Researcher: The target is a bacterial DUF3363 domain-containing protein, with this sequence: MRSDGATWLDRRLVHGETADLAPAGFGQQVREAMDQRREHHIEQRDATRNRDGRIFYRRNLLATLREREVARAGAEMAEGKALPFRAAKDGESVSGKFTGTVQITSGKFAIVEKAHEFTLVPWRPVIDRQLGREVMGVVQGGSVSWQLGRQRGLGL

The starting minibinder is: QRRRRRRRMRRRLRKVFRKAENMDNKEALEYFFEEMDEIFNDIAQETDEDEEEIEEDFLEISDKEFKRLQKVLPQ

Modeller: All the structures and outcomes here are computed predictions, not measurements.

Researcher: In helix 2 of the binder, Asn25 only grazes the target's Gly25, Phe26 and Gln29. What does N25P do?

Modeller: The modelled interface deteriorates. Pro25 makes no lasting contact, and the binder's Leu29 and Gln70 lose the target's Val30 and Ala22, respectively. Proline restricts the backbone and lacks an amide hydrogen, so it may disturb how this helix sits.

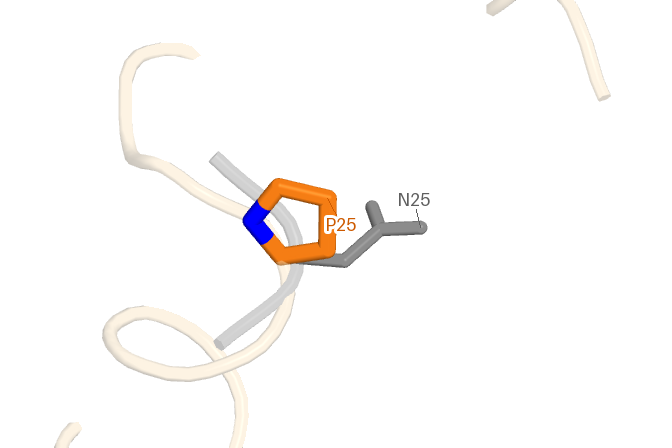
Close-up of N25P, with the old binder laid onto the new pose, the old side chain gray and the new one orange; target residues, blue in these close-ups, are too distant to appear. In every panel, a dashed line is a polar contact in that particular model; the text counts only contacts that most of the models share.

Researcher: What about E21K with E55T? The binder's Glu21, in helix 1, has no regular partner, while Glu55, in helix 3, lies against the target's Arg11 and His15 and forms a salt bridge with that arginine.

Modeller: This mutant scores above the start and becomes the best design so far, so both edits carry forward. Lys21 stays off the interface, and Thr55 touches Arg11 and His15 without the salt bridge. The binder's Leu59 gains the target's Trp8, and Gln75 makes a backbone hydrogen bond to its Gly25. Threonine's compactness may let helix 3 settle better, but neither edit can be credited separately.

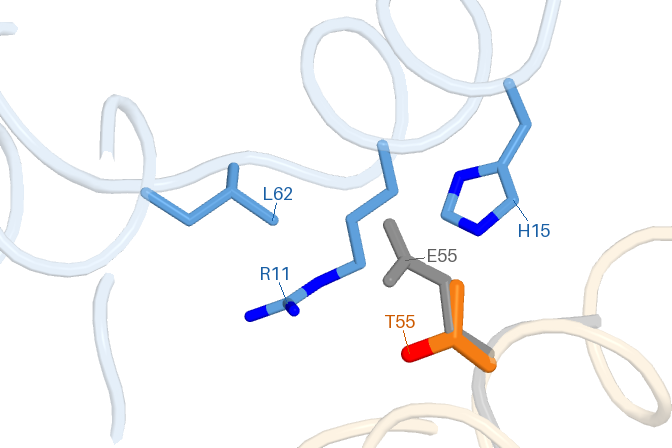
Close-up of E55T with the target's Arg11, His15 and Leu62.

Researcher: Gln1, at the binder's tip, has no persistent contact with the target. Does Q1S matter?

Modeller: Predicted affinity is about the same, and the edit is not kept. Ser1 is also clear of the target, which probably explains the indifference.

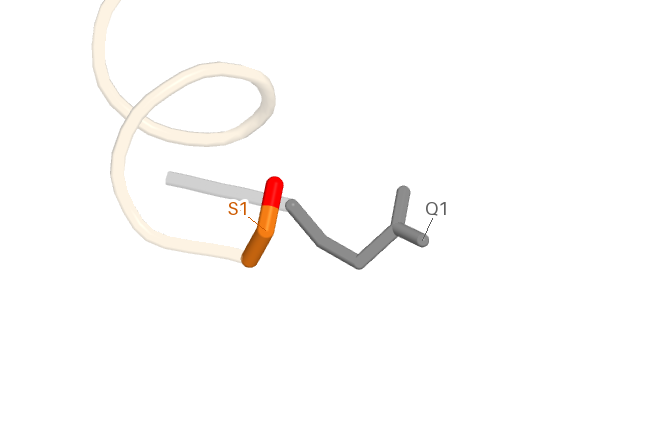
Close-up of Q1S, with no target residue near enough to draw.

Researcher: The binder's Phe40, in helix 2, rests against the target's Arg11, and Leu73, in the closing loop, against its Phe26. How do F40Y and L73W fare together?

Modeller: They are predicted to bind more weakly than the best design so far. Tyr40 adds a hydrogen bond to Arg11 and Trp73 still meets Phe26, but amid other shifts the binder's Leu59 loses Trp8 and Asn25 loses Phe26. The extra bulk of either edit could be displacing its neighbours.

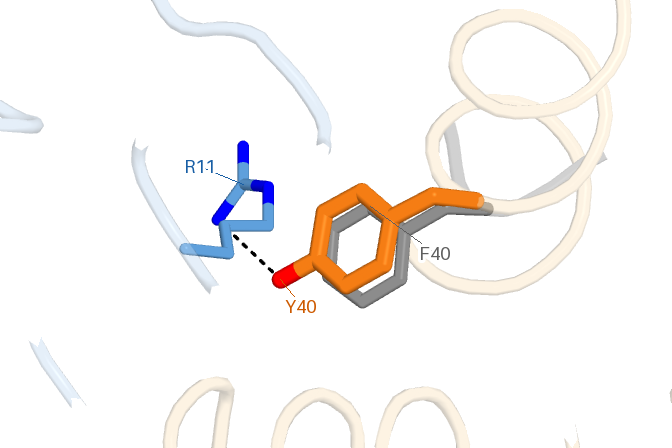
Close-up of F40Y with the target's Arg11.

Researcher: And M36I? Met36, in the binder's helix 2, touches the target's Trp8.

Modeller: It scores below the best design so far. Ile36 still touches Trp8, so the contacts don't explain the loss. Perhaps flexible methionine fits the indole ring better than a stiff, branched side chain does.

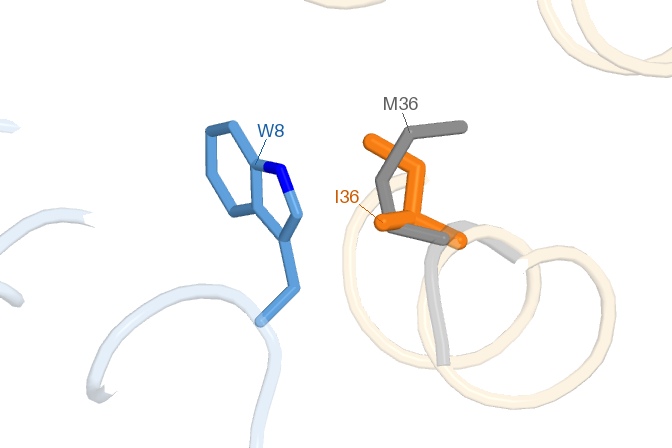
Close-up of M36I with the target's Trp8.

Researcher: Leu59, in the binder's helix 3, nestles among the target's Trp8, Arg11, Arg12 and His15. What happens with L59M?

Modeller: Predicted affinity is lower. Met59 keeps the same partners, but the binder's Glu51 loses its salt bridge to Arg11. The longer side chain may nudge that arginine out of position.

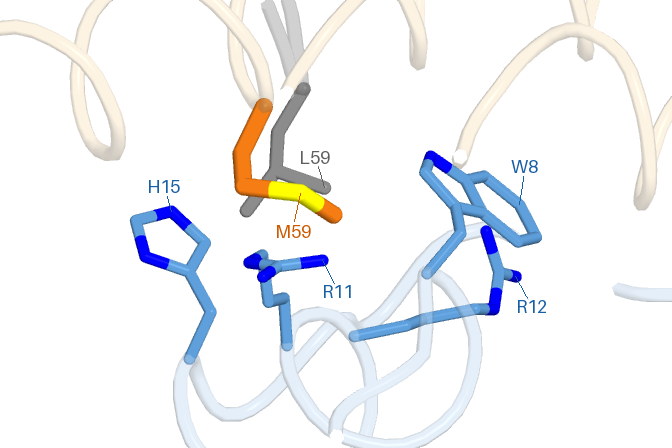
Close-up of L59M with the target's Trp8, Arg11, Arg12 and His15.

Researcher: Suppose F40E is paired with L73Y, replacing the binder's phenylalanine beside the target's Arg11 and its leucine beside Phe26.

Modeller: The modelled interface deteriorates sharply. Glu40 forms a salt bridge with Arg11, but the binder's Glu51 loses its own, and Tyr73 no longer holds Phe26. The binder's Asn25 and Leu29 also lose contacts. One charge pair seems merely to replace another while hydrophobic contact is given up, though the blame cannot be divided between the edits.

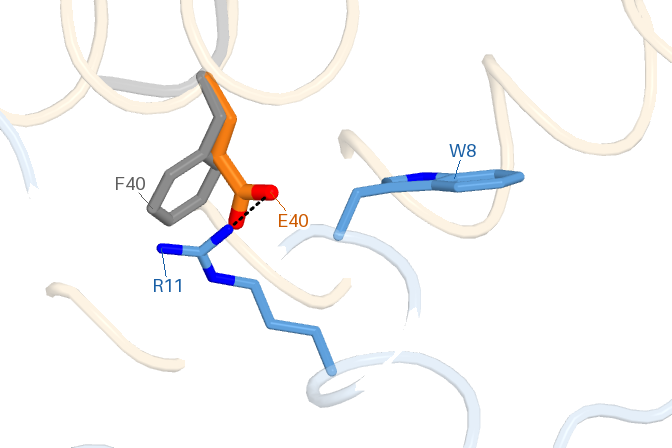
Close-up of F40E with the target's Trp8 and Arg11.

Researcher: In the binder's helix 2, Asn25 now touches the target's Phe26, and Leu29 meets its Met1, Phe26, Gln29 and Val30. What comes of N25Q with L29W?

Modeller: The mutant is predicted to bind more weakly. Both new residues leave Phe26: Gln25 moves to Gln29, and Trp29 lies against Gln29, Val30 and Ala33. The binder's Leu59 also loses Trp8, and Ser62 loses its hydrogen bond to that ring. Together, the larger side chains may prop the binder away from the surface.

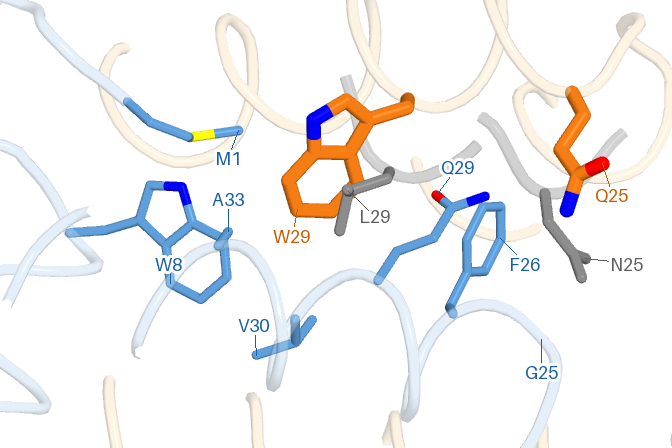
Close-up of L29W and N25Q with the target's Met1, Trp8, Gly25, Phe26, Gln29, Val30 and Ala33.

Researcher: The binder's Phe66, in helix 3, covers the target's Ala19, Leu21, Phe26 and Val30. What is predicted for F66K?

Modeller: A much lower affinity. Lys66 only brushes Leu21, and the binder's Leu59 and Ser62 lose their contact and hydrogen bond, respectively, with Trp8. This patch is nonpolar, so a charged, flexible chain is probably a poor substitute for a broad aromatic ring.

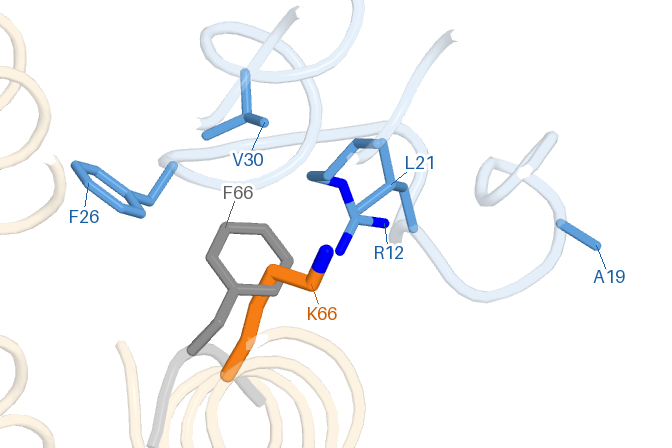
Close-up of F66K with the target's Arg12, Ala19, Leu21, Phe26 and Val30.

Researcher: Gln45, in the binder's helix 2, hydrogen bonds to the backbone of the target's Lys108 and Trp123. How does Q45V do alongside L59M, at the leucine among Trp8, Arg11, Arg12 and His15?

Modeller: It scores far below the best design so far. Val45 touches Trp123 without those hydrogen bonds, Met59 misses His15, and the binder's Glu51 again loses its bridge to Arg11. L59M alone costs less, suggesting that removing the glutamine's amide adds to the damage.

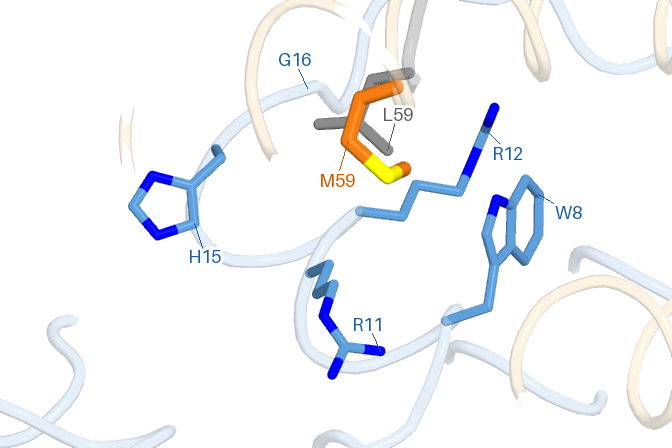
Close-up of L59M with the target's Trp8, Arg11, Arg12, His15 and Gly16.

Researcher: What does N25P do in the best design so far, where the binder's Asn25 leans on the target's Phe26?

Modeller: Predicted binding is weaker here too. Pro25 just skims the target's Gln29, while the binder's Leu29 loses Val30, Leu59 loses Trp8, and Ser62 loses its hydrogen bond. A loss in both backgrounds supports the idea that proline unsettles this part of the helix.

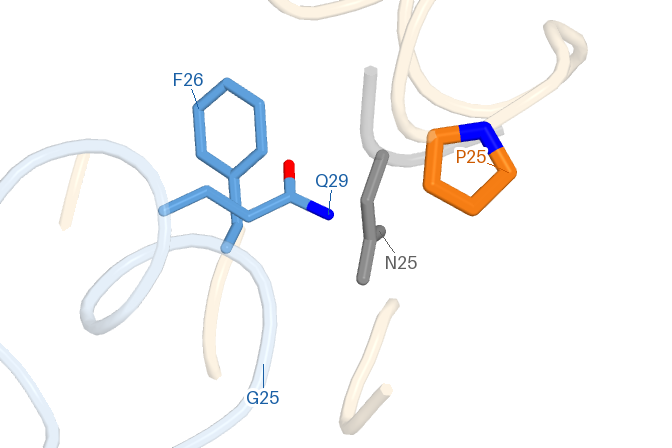
Close-up of N25P with the target's Gly25, Phe26 and Gln29.

Researcher: Take F40M with E52D. The binder's Phe40 sits against the target's Arg11, and Glu52, in helix 3, hydrogen bonds to its His15.

Modeller: The modelled interface deteriorates. Met40 reaches Trp8 as well as Arg11, but Asp52 has no dependable partner. Aspartate may be too short to reach His15, or the flat ring against Arg11 may be missed; this pair cannot tell us which.

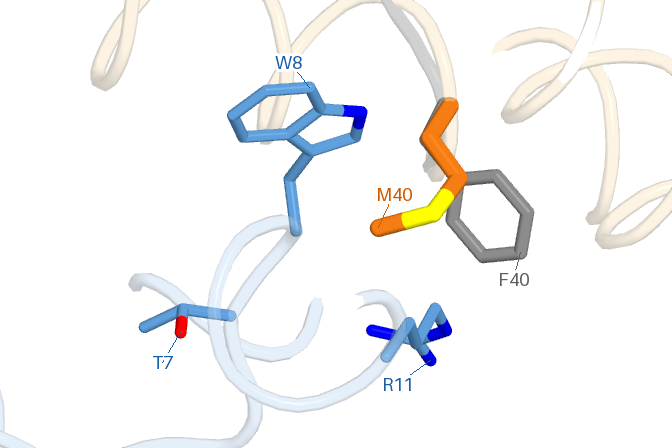
Close-up of F40M with the target's Thr7, Trp8 and Arg11.

Researcher: The binder's Gln45 bonds to the target backbone at Lys108 and Trp123. Gln70, in helix 3, does likewise at Asp20 and Ala22, and touches Leu21. What about Q45M with Q70I?

Modeller: Predicted affinity falls. Met45 lies against Lys108 and Trp123 and has a backbone hydrogen bond with Arg124, but the glutamine's bonds are gone. Ile70 hardly reaches the target's Gly27, and the binder's Gln75 loses its bond to Gly25. Nonpolar side chains cannot satisfy exposed backbone groups, which plausibly matters at either site.

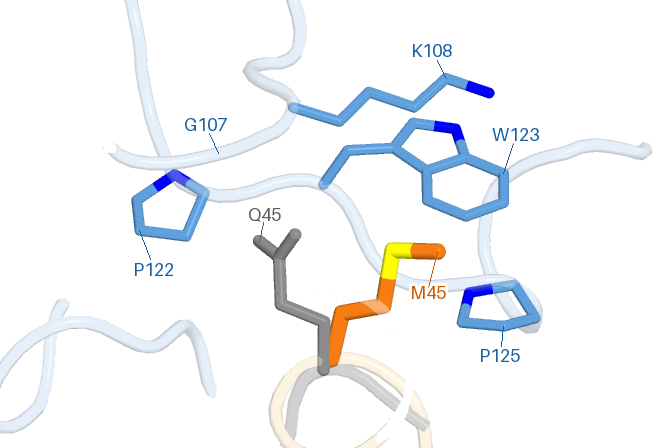
Close-up of Q45M with the target's Gly107, Lys108, Pro122, Trp123 and Pro125.

Researcher: Ser62, in the binder's helix 3, touches the target's Trp8 and hydrogen bonds to it. How does S62N compare?

Modeller: It scores below the best design so far. Asn62 touches Trp8 without the hydrogen bond, and the binder's Leu59 loses Trp8 and Arg11. A new salt bridge from the binder's Lys67 to the target's Asp20 does not compensate. The space beside the indole seems better suited to a small hydroxyl.

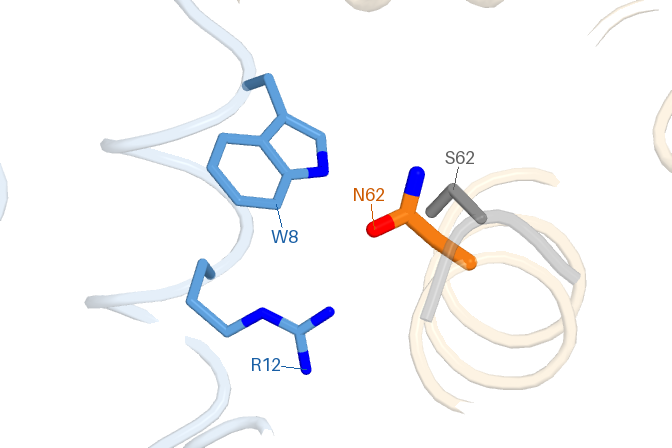
Close-up of S62N with the target's Trp8 and Arg12.

Researcher: What if E52Y and L59H come together? The binder's Glu52 bonds to the target's His15, and Leu59 sits among Trp8, Arg11, Arg12 and His15.

Modeller: The mutant is predicted to bind far more weakly. Tyr52 finds no stable partner, and His59 leaves Trp8 and Arg11, lying instead against Arg12, His15 and Glu17. Both His59 and the binder's Glu56 hydrogen bond to His15. Those bonds probably cannot replace the leucine's nonpolar fit, although E52Y may share the cost.

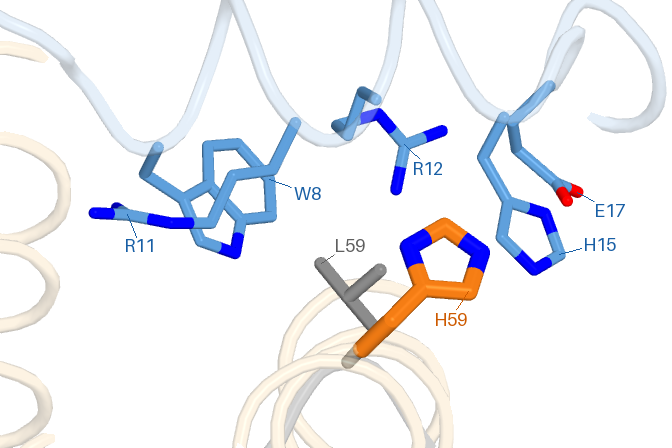
Close-up of L59H with the target's Trp8, Arg11, Arg12, His15 and Glu17.

Researcher: And L29D with E52R? The binder's Leu29 contacts the target's Met1, Phe26, Gln29 and Val30, while Glu52 bonds to His15.

Modeller: Predicted affinity is lower. Asp29 only grazes Phe26 and Gln29, Arg52 makes no lasting contact, and the binder's Thr55 and Leu59 lose Arg11 and Trp8, respectively. A carboxylate may be unwelcome by the nonpolar patch, and an arginine may be repelled by the target's nearby arginines. Either could account for it.

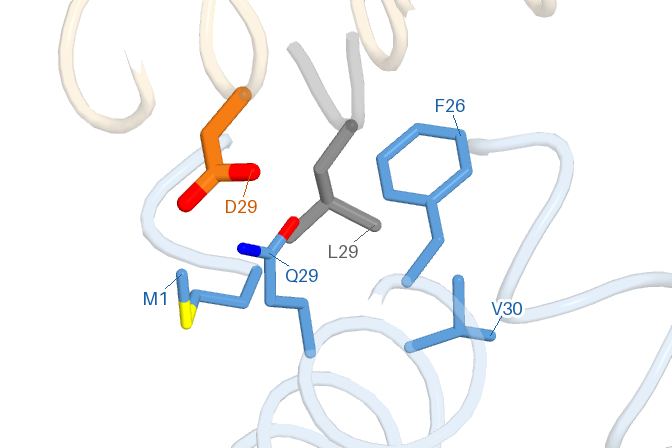
Close-up of L29D with the target's Met1, Phe26, Gln29 and Val30.

Researcher: What does L29A do to that same binder leucine, next to the target's Met1, Phe26, Gln29 and Val30?

Modeller: The modelled interface improves, and the edit is kept. Ala29 retains Phe26 and Gln29 but gives up Met1 and Val30. The binder's Asn25 now touches the target's Gly25 and hydrogen bonds to the backbone of Phe26, and its Lys26 meets Gln29, although Gln75 loses its bond to Gly25. A small, uncharged, helix-friendly residue probably lets helix 2 approach more closely, consistent with the losses in the mutants carrying tryptophan or aspartate here.

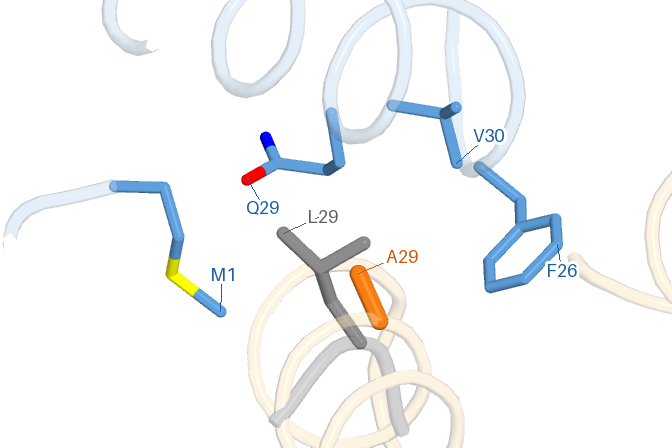
Close-up of L29A with the target's Met1, Phe26, Gln29 and Val30.

Researcher: Which design is best overall?

Modeller: The one carrying E21K, L29A and E55T, which scores far above the start and has a confidently predicted interface. Its sequence is: QRRRRRRRMRRRLRKVFRKAKNMDNKEAAEYFFEEMDEIFNDIAQETDEDEEEITEDFLEISDKEFKRLQKVLPQ

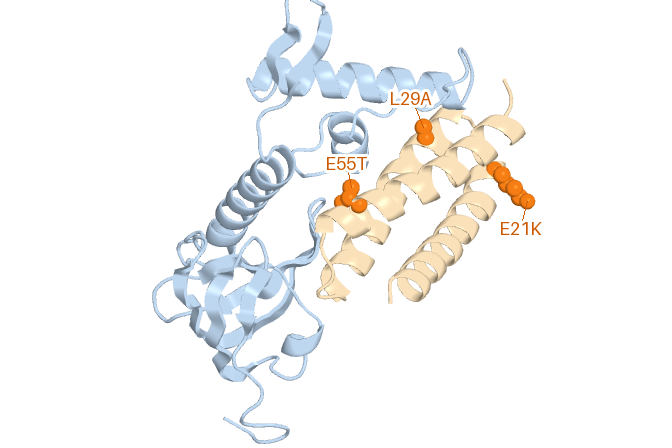
The whole final complex, with the target pale blue, the binder pale orange and the side chains that differ from the start as orange spheres.

Researcher: So what does this target want from a binder?

Modeller: The predictions favor hydrophobic cover for the target's Trp8 and Phe26, supplied by binder helices 2 and 3. Around Trp8, they favor methionine at binder position 36, leucine at 59 and a small hydroxyl at 62, alongside the untested Phe32, Phe33 and Phe58. By Phe26, they favor an aromatic ring at 66, a small uncharged residue at 29, and asparagine over proline at 25.

Around this core, the binder's Gln45 and Gln70 bond to the target's backbone, Phe40 lies against Arg11, and Leu73 against Phe26. The binder's Asp48, Glu51, Glu52 and Asp63 pair with the target's Arg124, Arg11, His15 and Arg12, respectively. Of these positions, 40, 45, 52, 70 and 73 change only in paired edits, so their individual worth is less certain, and the rest are untested.

The predictions argue against charge in the nonpolar patch, extra bulk at 29 or 62, and removing the backbone-binding amides. They also give no reason to chase a new hydrogen bond or salt bridge at the expense of a snug fit around the target's Trp8 and Phe26.